# A helical minibinder against the KH-like domain of Der

The surface covered by this binder runs from a helix near the target's N terminus, bearing small threonine and alanine side chains, across β strands that display a tyrosine, a histidine and lysines, to the C-terminal tail. It belongs to the KH-like domain of the GTPase Der from Salmonella typhi.

Target sequence: RRVSTAMLTRIMTMAVEDHQPPLVRGRRVKLKYAHTGGYNPPIVVIHGNQVKDLPDSYKRYLMNYFRKSLEVMGTPIRIQFKEGE

Starting minibinder, 93 residues: DEEEGLTEEEKDREDLAVYKEFSRFENELDRLIEKYSGDRRLRRRLERALRKAEKRLRRFDLEAFRRKLRAAGLSVEQYLRRLRRELEALANQ

Computed backbone of the complex, before any changes:
Amino acid sequence: RRVSTAMLTRIMTMAVEDHQPPLVRGRRVKLKYAHTGGYNPPIVVIHGNQVKDLPDSYKRYLMNYFRKSLEVMGTPIRIQFKEGE
Amino acid sequence: DEEEGLTEEEKDREDLAVYKEFSRFENELDRLIEKYSGDRRLRRRLERALRKAEKRLRRFDLEAFRRKLRAAGLSVEQYLRRLRRELEALANQ
């Protein structure tokens, strides 16, 4: 099923509310918005500040959150992070 | 769920443009807050303005937010530009 930028951004926001990203070098990671990067395979692009410093455990948390929220069981979802914009 | 006159791709492109404008606004507001971090009263006012803008945009109903702005005759860009100017004026008092 098609997923909108608004839907992906809302899912991202809920994921952050449920479990905040850790501080990295005393600075808070900001996840700003999300959009699709493709459909085969499904790619979610997340824009934010300090995102290149996210630990792998949090990246896996986000991937699993999106997989569950989008009801795509057994299909890998790739997340790409873009810094700053 | 198709809007009149727009394909799903065109509608999503418009939504993405809104999020990009808000992202630019957040970055500029963060710089302004940092620039005036020594003025606690001004900092709190700027932070409240940011949270108000975030609340309006990051609620689950982006279409309702756009509808309200259209009724007021404003684009999202115009709204954010006006808010930016108000905050800069506040900082220069």
């Amino acid at each position: 099923r098609r997923v909108s930028t608004a839907m992906l951004t809302r899912i991202m926001t809920m994921a952050v509310e449920d479990h905040q990203p850790p501080l990295v070098r005393g600075r808070r990671v900001k996840l700003k918005y999300a959009h699709t990067g493709g459909y085969n395979p499904p790619i979610v692009v997340i824009h934010g500040n300090q995102v290149k410093d996210l630990p792998d455990s949090y990246k896996r948390y986000l991937m699993n959150y999106f997989r569950k929220s989008l009801e795509v069981m057994g299909t890998p979802i790739r997340i790409q992070f873009k810094e700053g914009e | 769920d198709e809007e009149e006159g727009l394909t799903e791709e065109e509608k999503d492109r418009e939504d993405l443009a809104v999020y990009k404008e808000f992202s630019r606004f957040e970055n500029e507001l963060d710089r302004l807050i940092e620039k005036y971090s020594g003025d606690r009263r001004l900092r709190r006012r700027l932070e409240r303005a940011l949270r108000k803008a975030e609340k309006r945009l990051r609620r689950f109903d982006l279409e309702a937010f756009r509808r309200k702005l259209r009724a007021a005759g404003l684009s999202v860009e115009q709204y954010l530009r006006r808010l930016r100017r108000e905050l800069e004026a506040l900082a220069n008092q």

Every structure and binding effect described here was computed, not measured.

In the starting model, the binder laid its first helix across this surface. Its Asp12 hydrogen-bonded to target Thr5, its Leu16, Tyr19 and Ser23 gathered around target Tyr33, and its Asn27 hydrogen-bonded to target Lys32 and Asn49. Each mutant was made from the best binder so far, called the parent. Residues below belong to the binder unless assigned to the target.

## 1. Phenylalanine in place of Asp12, tryptophan in place of Phe60

Predicted binding moved sharply downward with this pair, and the parent was kept. The mutant could not be placed reliably on the target. Asp12 had hydrogen-bonded to both the backbone and side chain of target Thr5, which a phenyl ring cannot do, whereas Phe60 sat in a loop without lasting contact. That made position 12 the likelier cause, though it was not changed alone.

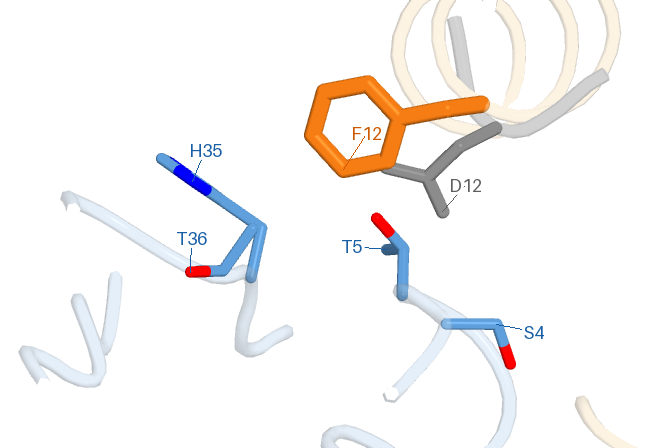
Phenylalanine in place of Asp12 near target Ser4, Thr5, His35 and Thr36, with the old side chain gray, the new one orange and target residues blue. Throughout, dashed lines are the polar contacts of just the one model drawn; some don't hold up in repeat predictions, and the text doesn't count them.

## 2. Valine in place of Asp15, proline in place of Leu62

What these mutations did to modelled binding was strengthen it greatly, and the mutant became the parent. Asp15 had only grazed target Thr5 and Ala6, while valine packed against Thr5. In the third helix, Pro62 rested on target Ala6, where leucine had made no stable contact. Asp12 also gained packing against target Ser4. Compact nonpolar side chains probably suit the small residues of this target helix, but the two contributions could not be separated.

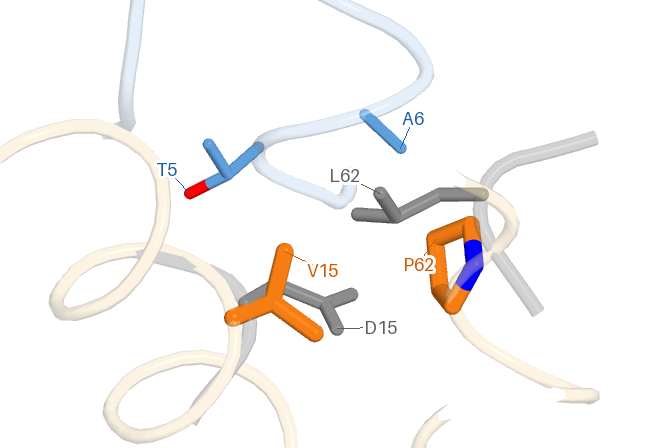
Valine in place of Asp15 and proline in place of Leu62, with target Thr5 and Ala6.

## 3. Isoleucine in place of Leu16, leucine in place of Tyr19

Predicted binding by this mutant trailed that of the parent, which stayed. Tyr19 had spanned target Thr5, Thr9 and Tyr33, but leucine reached only Tyr33. Ile16 kept target His35 while trading Tyr33 for Thr5, and the binder's Lys20 also came off target Tyr33. Together the mutations seem to have thinned the packing in the middle of the interface.

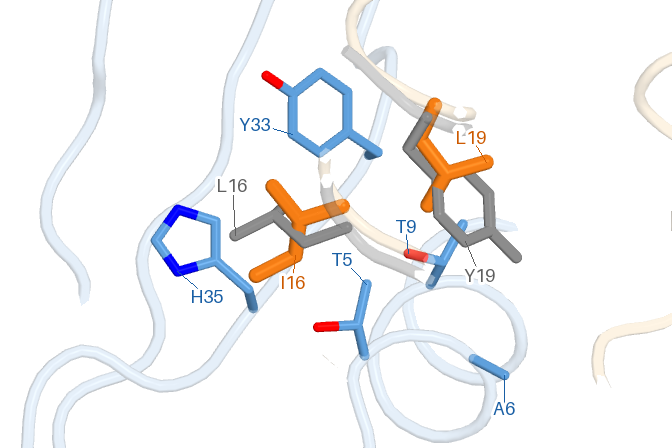
Leucine in place of Tyr19 and isoleucine in place of Leu16, with target Thr5, Ala6, Thr9, Tyr33 and His35.

## 4. Lysine in place of Glu9, isoleucine in place of Asp12

This pair was predicted to leave the binder far less able to bind, and it was dropped. No trustworthy arrangement of the complex emerged. Glu9 had merely brushed target Arg2, while Asp12 had held target Ser4 and Thr5. A hydrophobic residue at position 12 had again accompanied a collapse, suggesting that the hydrogen bonds to the start of the target helix act as an anchor.

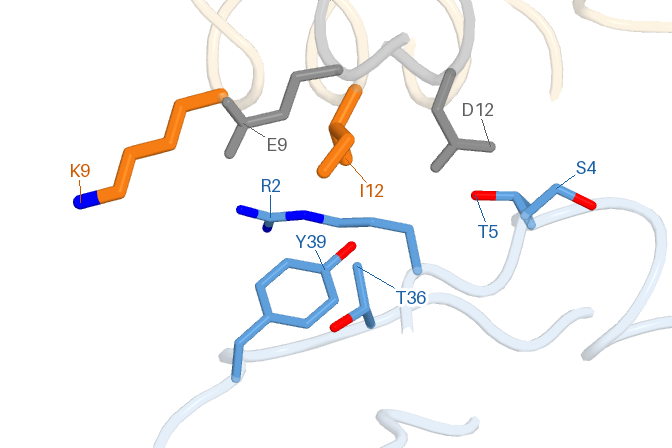
Isoleucine in place of Asp12 and lysine in place of Glu9, with target Arg2, Ser4, Thr5, Thr36 and Tyr39.

## 5. Tryptophan in place of Glu9, lysine in place of Arg24

On this prediction, the two mutations would make binding little different, so the parent stood. Glu9 and Arg24 had made glancing contact with target Arg2 and Glu85, respectively, and neither replacement engaged the target consistently. Even a large indole found nothing to settle against at this edge.

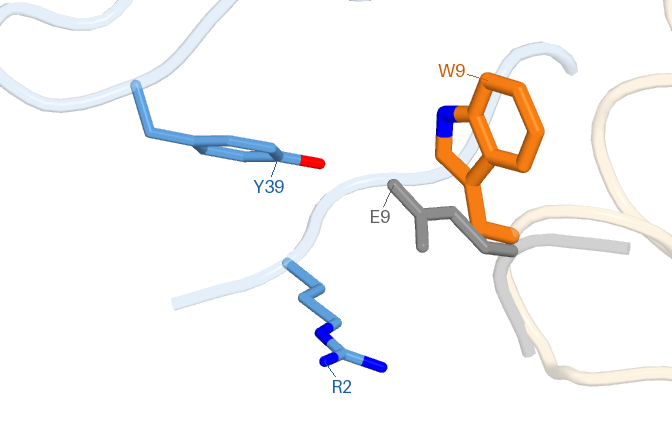
Tryptophan in place of Glu9, with target Arg2 and Tyr39.

## 6. Aspartate in place of Glu26, tyrosine in place of Asn27

As a result of these mutations, computed affinity was gained, and both were carried forward. The shorter Asp26 kept the salt bridge to target Lys30, packed against target Lys30 and Lys32, and hydrogen-bonded to target Asn49. Tyr27 gave up the asparagine's hydrogen bonds and lay against target Gly84, whose lack of a side chain lets a ring approach the backbone. Ser23 added packing on target Lys32. The closer fit may have outweighed the lost bonds.

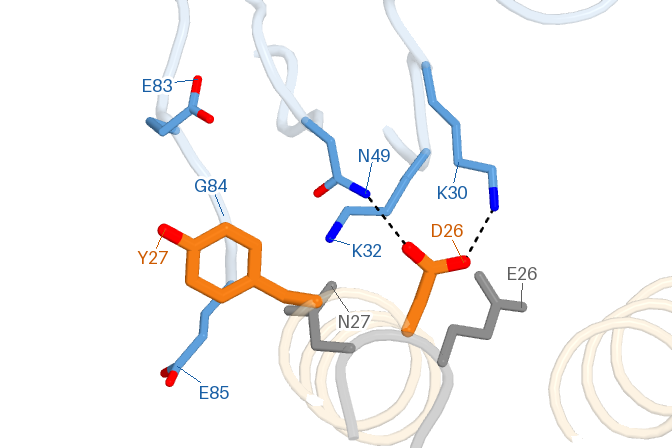
Tyrosine in place of Asn27 and aspartate in place of Glu26, with target Lys30, Lys32, Asn49, Glu83, Gly84 and Glu85.

## 7. Aspartate in place of Glu8, arginine in place of Lys20

Predicted binding showed no clear movement either way, and the parent was retained. Neither acid at position 8 held on to the target, and Arg20 leaned on target Tyr33 as lysine had. Both mutations preserved charge and contacts.

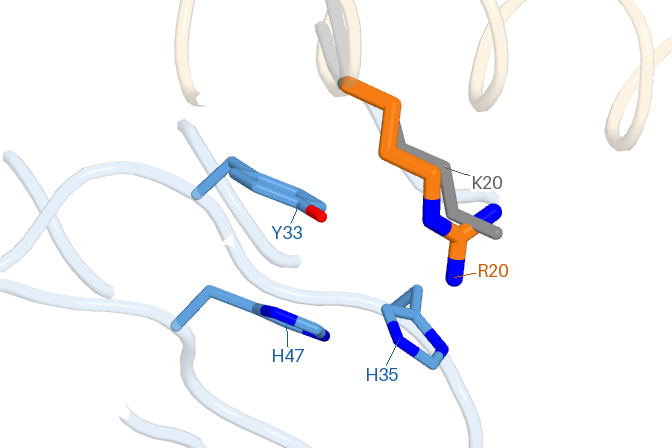
Arginine in place of Lys20, with target Tyr33, His35 and His47.

## 8. Methionine in place of Tyr19, histidine in place of Asp26

The modelled effect of this pair was to weaken binding, and it was not kept. Methionine, like leucine earlier, touched target Tyr33 but missed Thr5 and Thr9. His26 preserved the aspartate's packing and hydrogen bond without the salt bridge to target Lys30. Either loss could have been responsible, and contacts gained by Val15, Asp30 and Glu54 evidently did not compensate.

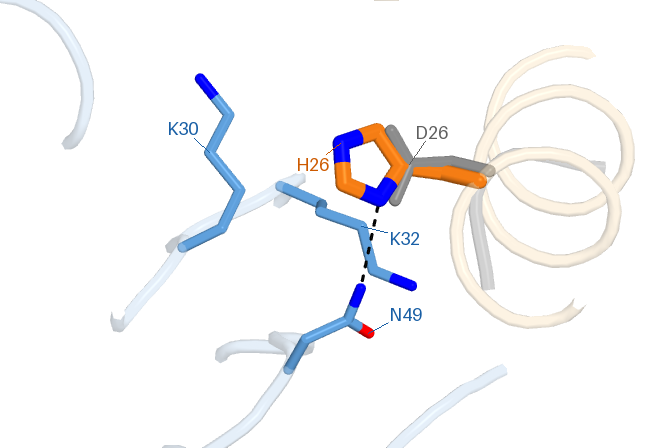
Histidine in place of Asp26, with target Lys30, Lys32 and Asn49.

## 9. Glutamate in place of Ser23, lysine in place of Arg24

This mutant fell far behind the parent in predicted binding and was discarded. It had no dependable bound position. Ser23 had nestled against target Lys32 and Tyr33, hydrogen-bonding to that lysine and to the backbone of target Gly84. Since Lys24 had been tolerated in mutant 5, the likely problem was a long, charged glutamate in a space fitted to serine.

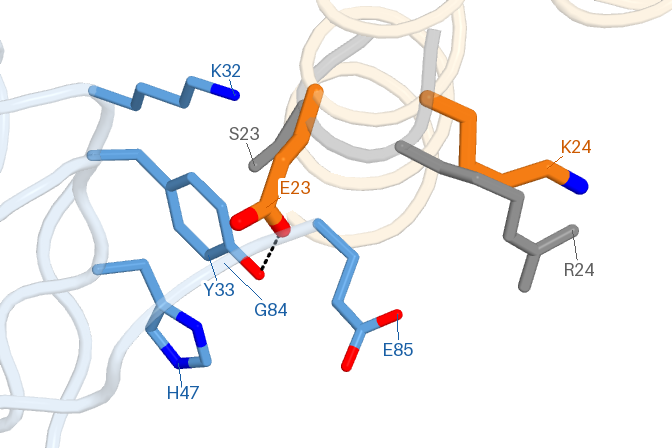
Glutamate in place of Ser23 and lysine in place of Arg24, with target Lys32, Tyr33, His47, Gly84 and Glu85.

## 10. Methionine in place of Phe22

This mutation was predicted to leave the binder better able to bind, and the mutant became the parent. Neither side chain made lasting contact with the target, so direct contacts did not explain the gain. Elsewhere, Val15 packed against target Thr5, and Tyr27 extended its reach to target Asn49 and Glu83. A flexible methionine may have let the first helix settle differently.

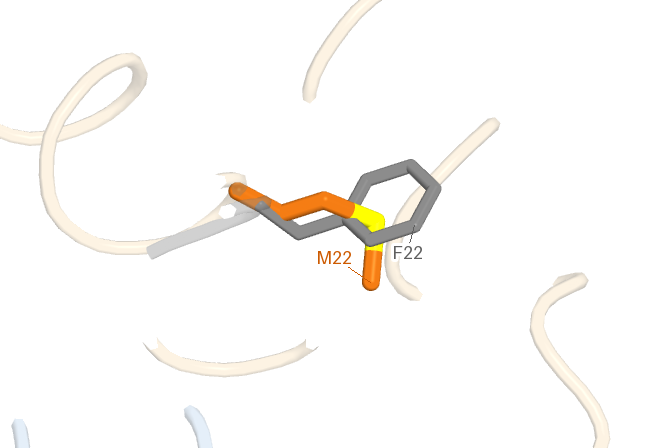
Methionine in place of Phe22, with no target residue near enough to be drawn.

## 11. Asparagine in place of Asp26

By this prediction, the amide would make binding weaker, so Asp26 stayed. In the parent, the aspartate formed salt bridges with target Lys30 and Lys32 and a hydrogen bond with target Asn49. Asparagine maintained none of these, and Tyr27 slipped off target Asn49 and Glu83. The two side chains are almost the same size, which points to the negative charge as the important feature.

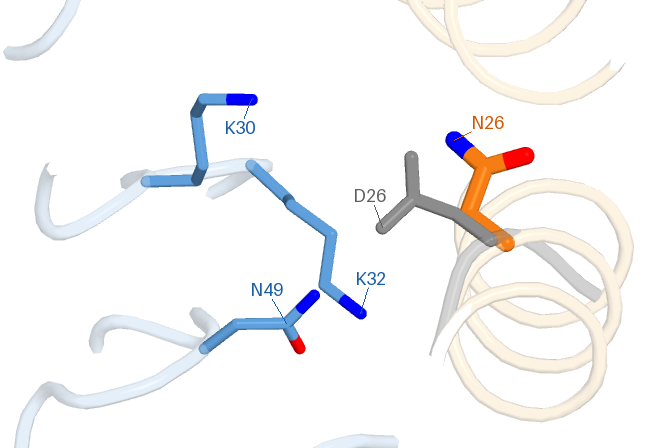
Asparagine in place of Asp26, with target Lys30, Lys32 and Asn49.

## 12. Asparagine in place of Tyr27

Computed affinity was lost with this return to the starting residue, and the tyrosine was kept. Asn27 hydrogen-bonded to target Lys32, Asn49 and the Gly84 backbone, but lacked the ring's packing on target Asn49 and Glu83. Ser23 and Asp26 also lost packing against the target's lysine patch. Broad surface contact appeared to be worth more here than added hydrogen bonds, which must compete with water.

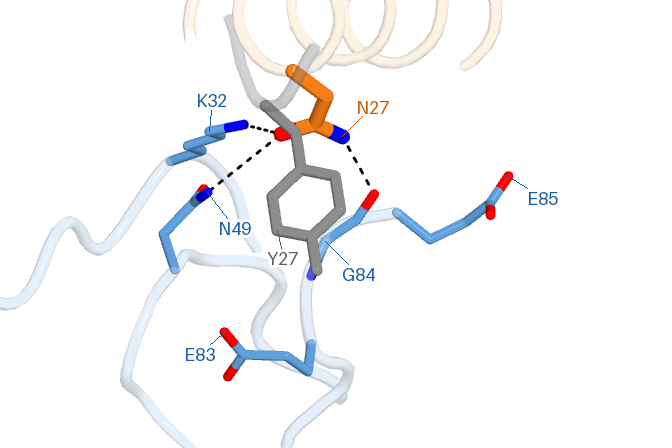
Asparagine in place of Tyr27, with target Lys32, Asn49, Glu83, Gly84 and Glu85.

## 13. Lysine in place of Glu9

Predicted binding stayed about level after this charge reversal, and the parent was unchanged. Glu9 formed a salt bridge with target Arg2 in this parent, whereas lysine found no regular partner. That peripheral ion pair apparently contributed little, which further implicated the loss of Asp12 in mutant 4.

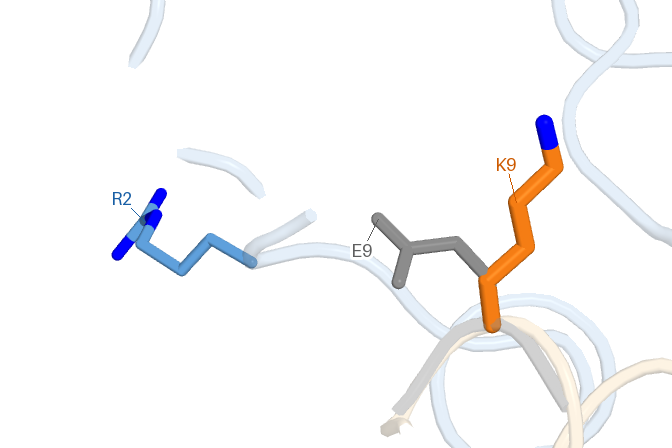
Lysine in place of Glu9, with target Arg2.

## 14. Methionine in place of Leu57

What this mutation did to predicted binding was weaken it severely, and it was rejected. Leu57, in the second helix, had packed against target Lys32, and methionine did not hold that contact. Tyr27 lost target Asn49 and Glu83, and Asp30 lost its salt bridge to target Lys30. The branched leucine may brace this whole end of the interface, although the contacts only partly account for so large a drop.

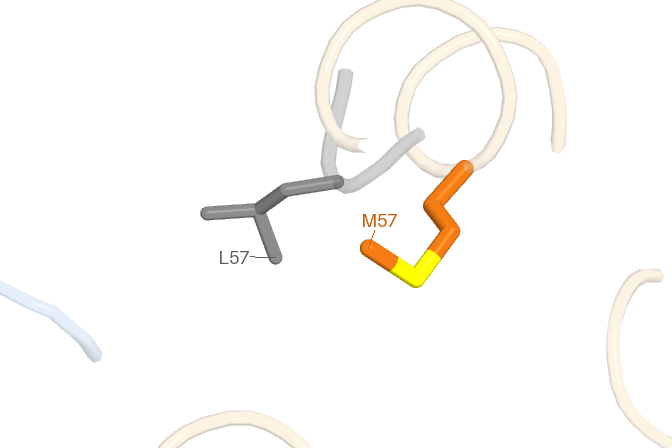
Methionine in place of Leu57, with the old binder superposed on the new pose and no target residue near enough to be drawn.

## 15. Aspartate in place of Tyr27, arginine in place of Leu69

Modelled binding by this mutant fell short of the parent's, and neither mutation was kept. Asp27 made a salt bridge to target Lys32 and hydrogen bonds to target Asn49 and the Glu85 backbone, while the binder's Arg24 paired with that glutamate. However, the ring's wider packing disappeared, as did Asp26's packing on target Lys30 and Lys32 and Ser23's backbone hydrogen bond to the latter. Position 69, in the third helix, engaged the target in neither form. The pattern echoed mutant 12, though an effect of Arg69 on the fold could not be excluded.

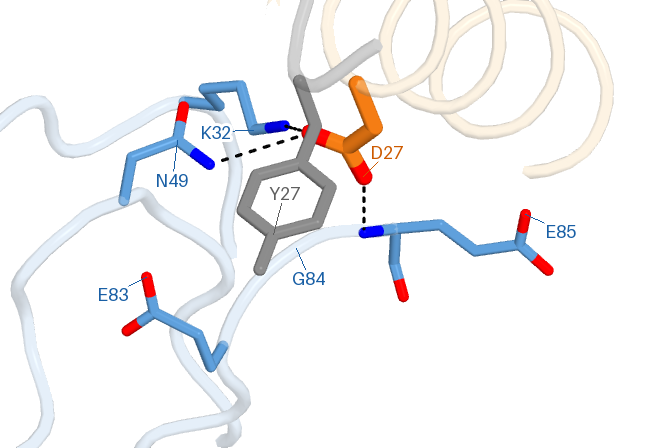
Aspartate in place of Tyr27, with target Lys32, Asn49, Glu83, Gly84 and Glu85.

## 16. Glutamine in place of both Asp26 and Glu54

This pair was expected from the model to leave the binder much less able to bind, and the parent remained. Both acids had formed salt bridges with target Lys30, Glu54 doing so from the second helix, and Asp26 had also paired with target Lys32. The glutamines scarcely reached the lysines. Tyr27 exchanged target Asn49 and Glu83 for Glu85, to whose backbone Ser23 no longer bonded. The drop exceeded that of mutant 11, consistent with the lysines favoring several acidic partners, although Glu54 was never changed alone.

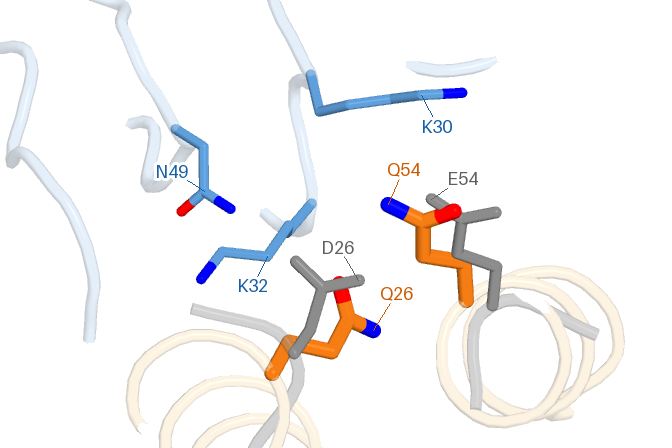
Glutamine in place of both Asp26 and Glu54, with target Lys30, Lys32 and Asn49.

## The best design and what the target favors

Mutant 10 was the best of the series, with predicted binding far above that of the start and a confidently modelled interface. It carried Val15, Met22, Asp26, Tyr27 and Pro62.

Final sequence: DEEEGLTEEEKDREVLAVYKEMSRFDYELDRLIEKYSGDRRLRRRLERALRKAEKRLRRFDPEAFRRKLRAAGLSVEQYLRRLRRELEALANQ

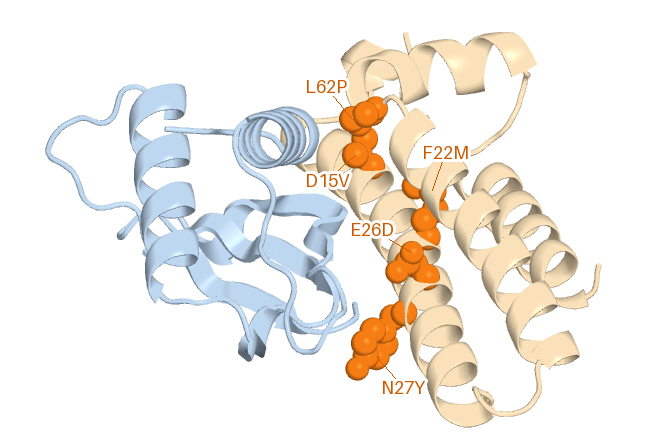
The whole final complex, with the target pale blue, the binder pale orange and side chains that differ from the start as orange spheres.

The predictions favor a long binder helix secured at both ends of the site. At the target's helix, they favor aspartate at position 12 to hydrogen-bond with target Thr5, along with the compact nonpolar pair Val15 and Pro62. In the middle, they favor Leu16 and Tyr19 around target Tyr33, with the binder's ring also reaching the target helix, and a small serine at 23. At target Lys30 and Lys32, they favor an acid at 26, probably supported by Glu54, and leucine at 57. Tyrosine suits position 27 beside the target's tail, and methionine at 22 appears to help indirectly.

Positions 8, 9, 20 and 24 tolerated the replacements tried, with no predicted gain. The predictions argue against hydrophobic residues at 12, aliphatic replacements at 19, a long acid at 23, neutralizing the acids that face the lysines, methionine at 57, and exchanging the ring at 27 for a small polar side chain, even one that makes more hydrogen bonds.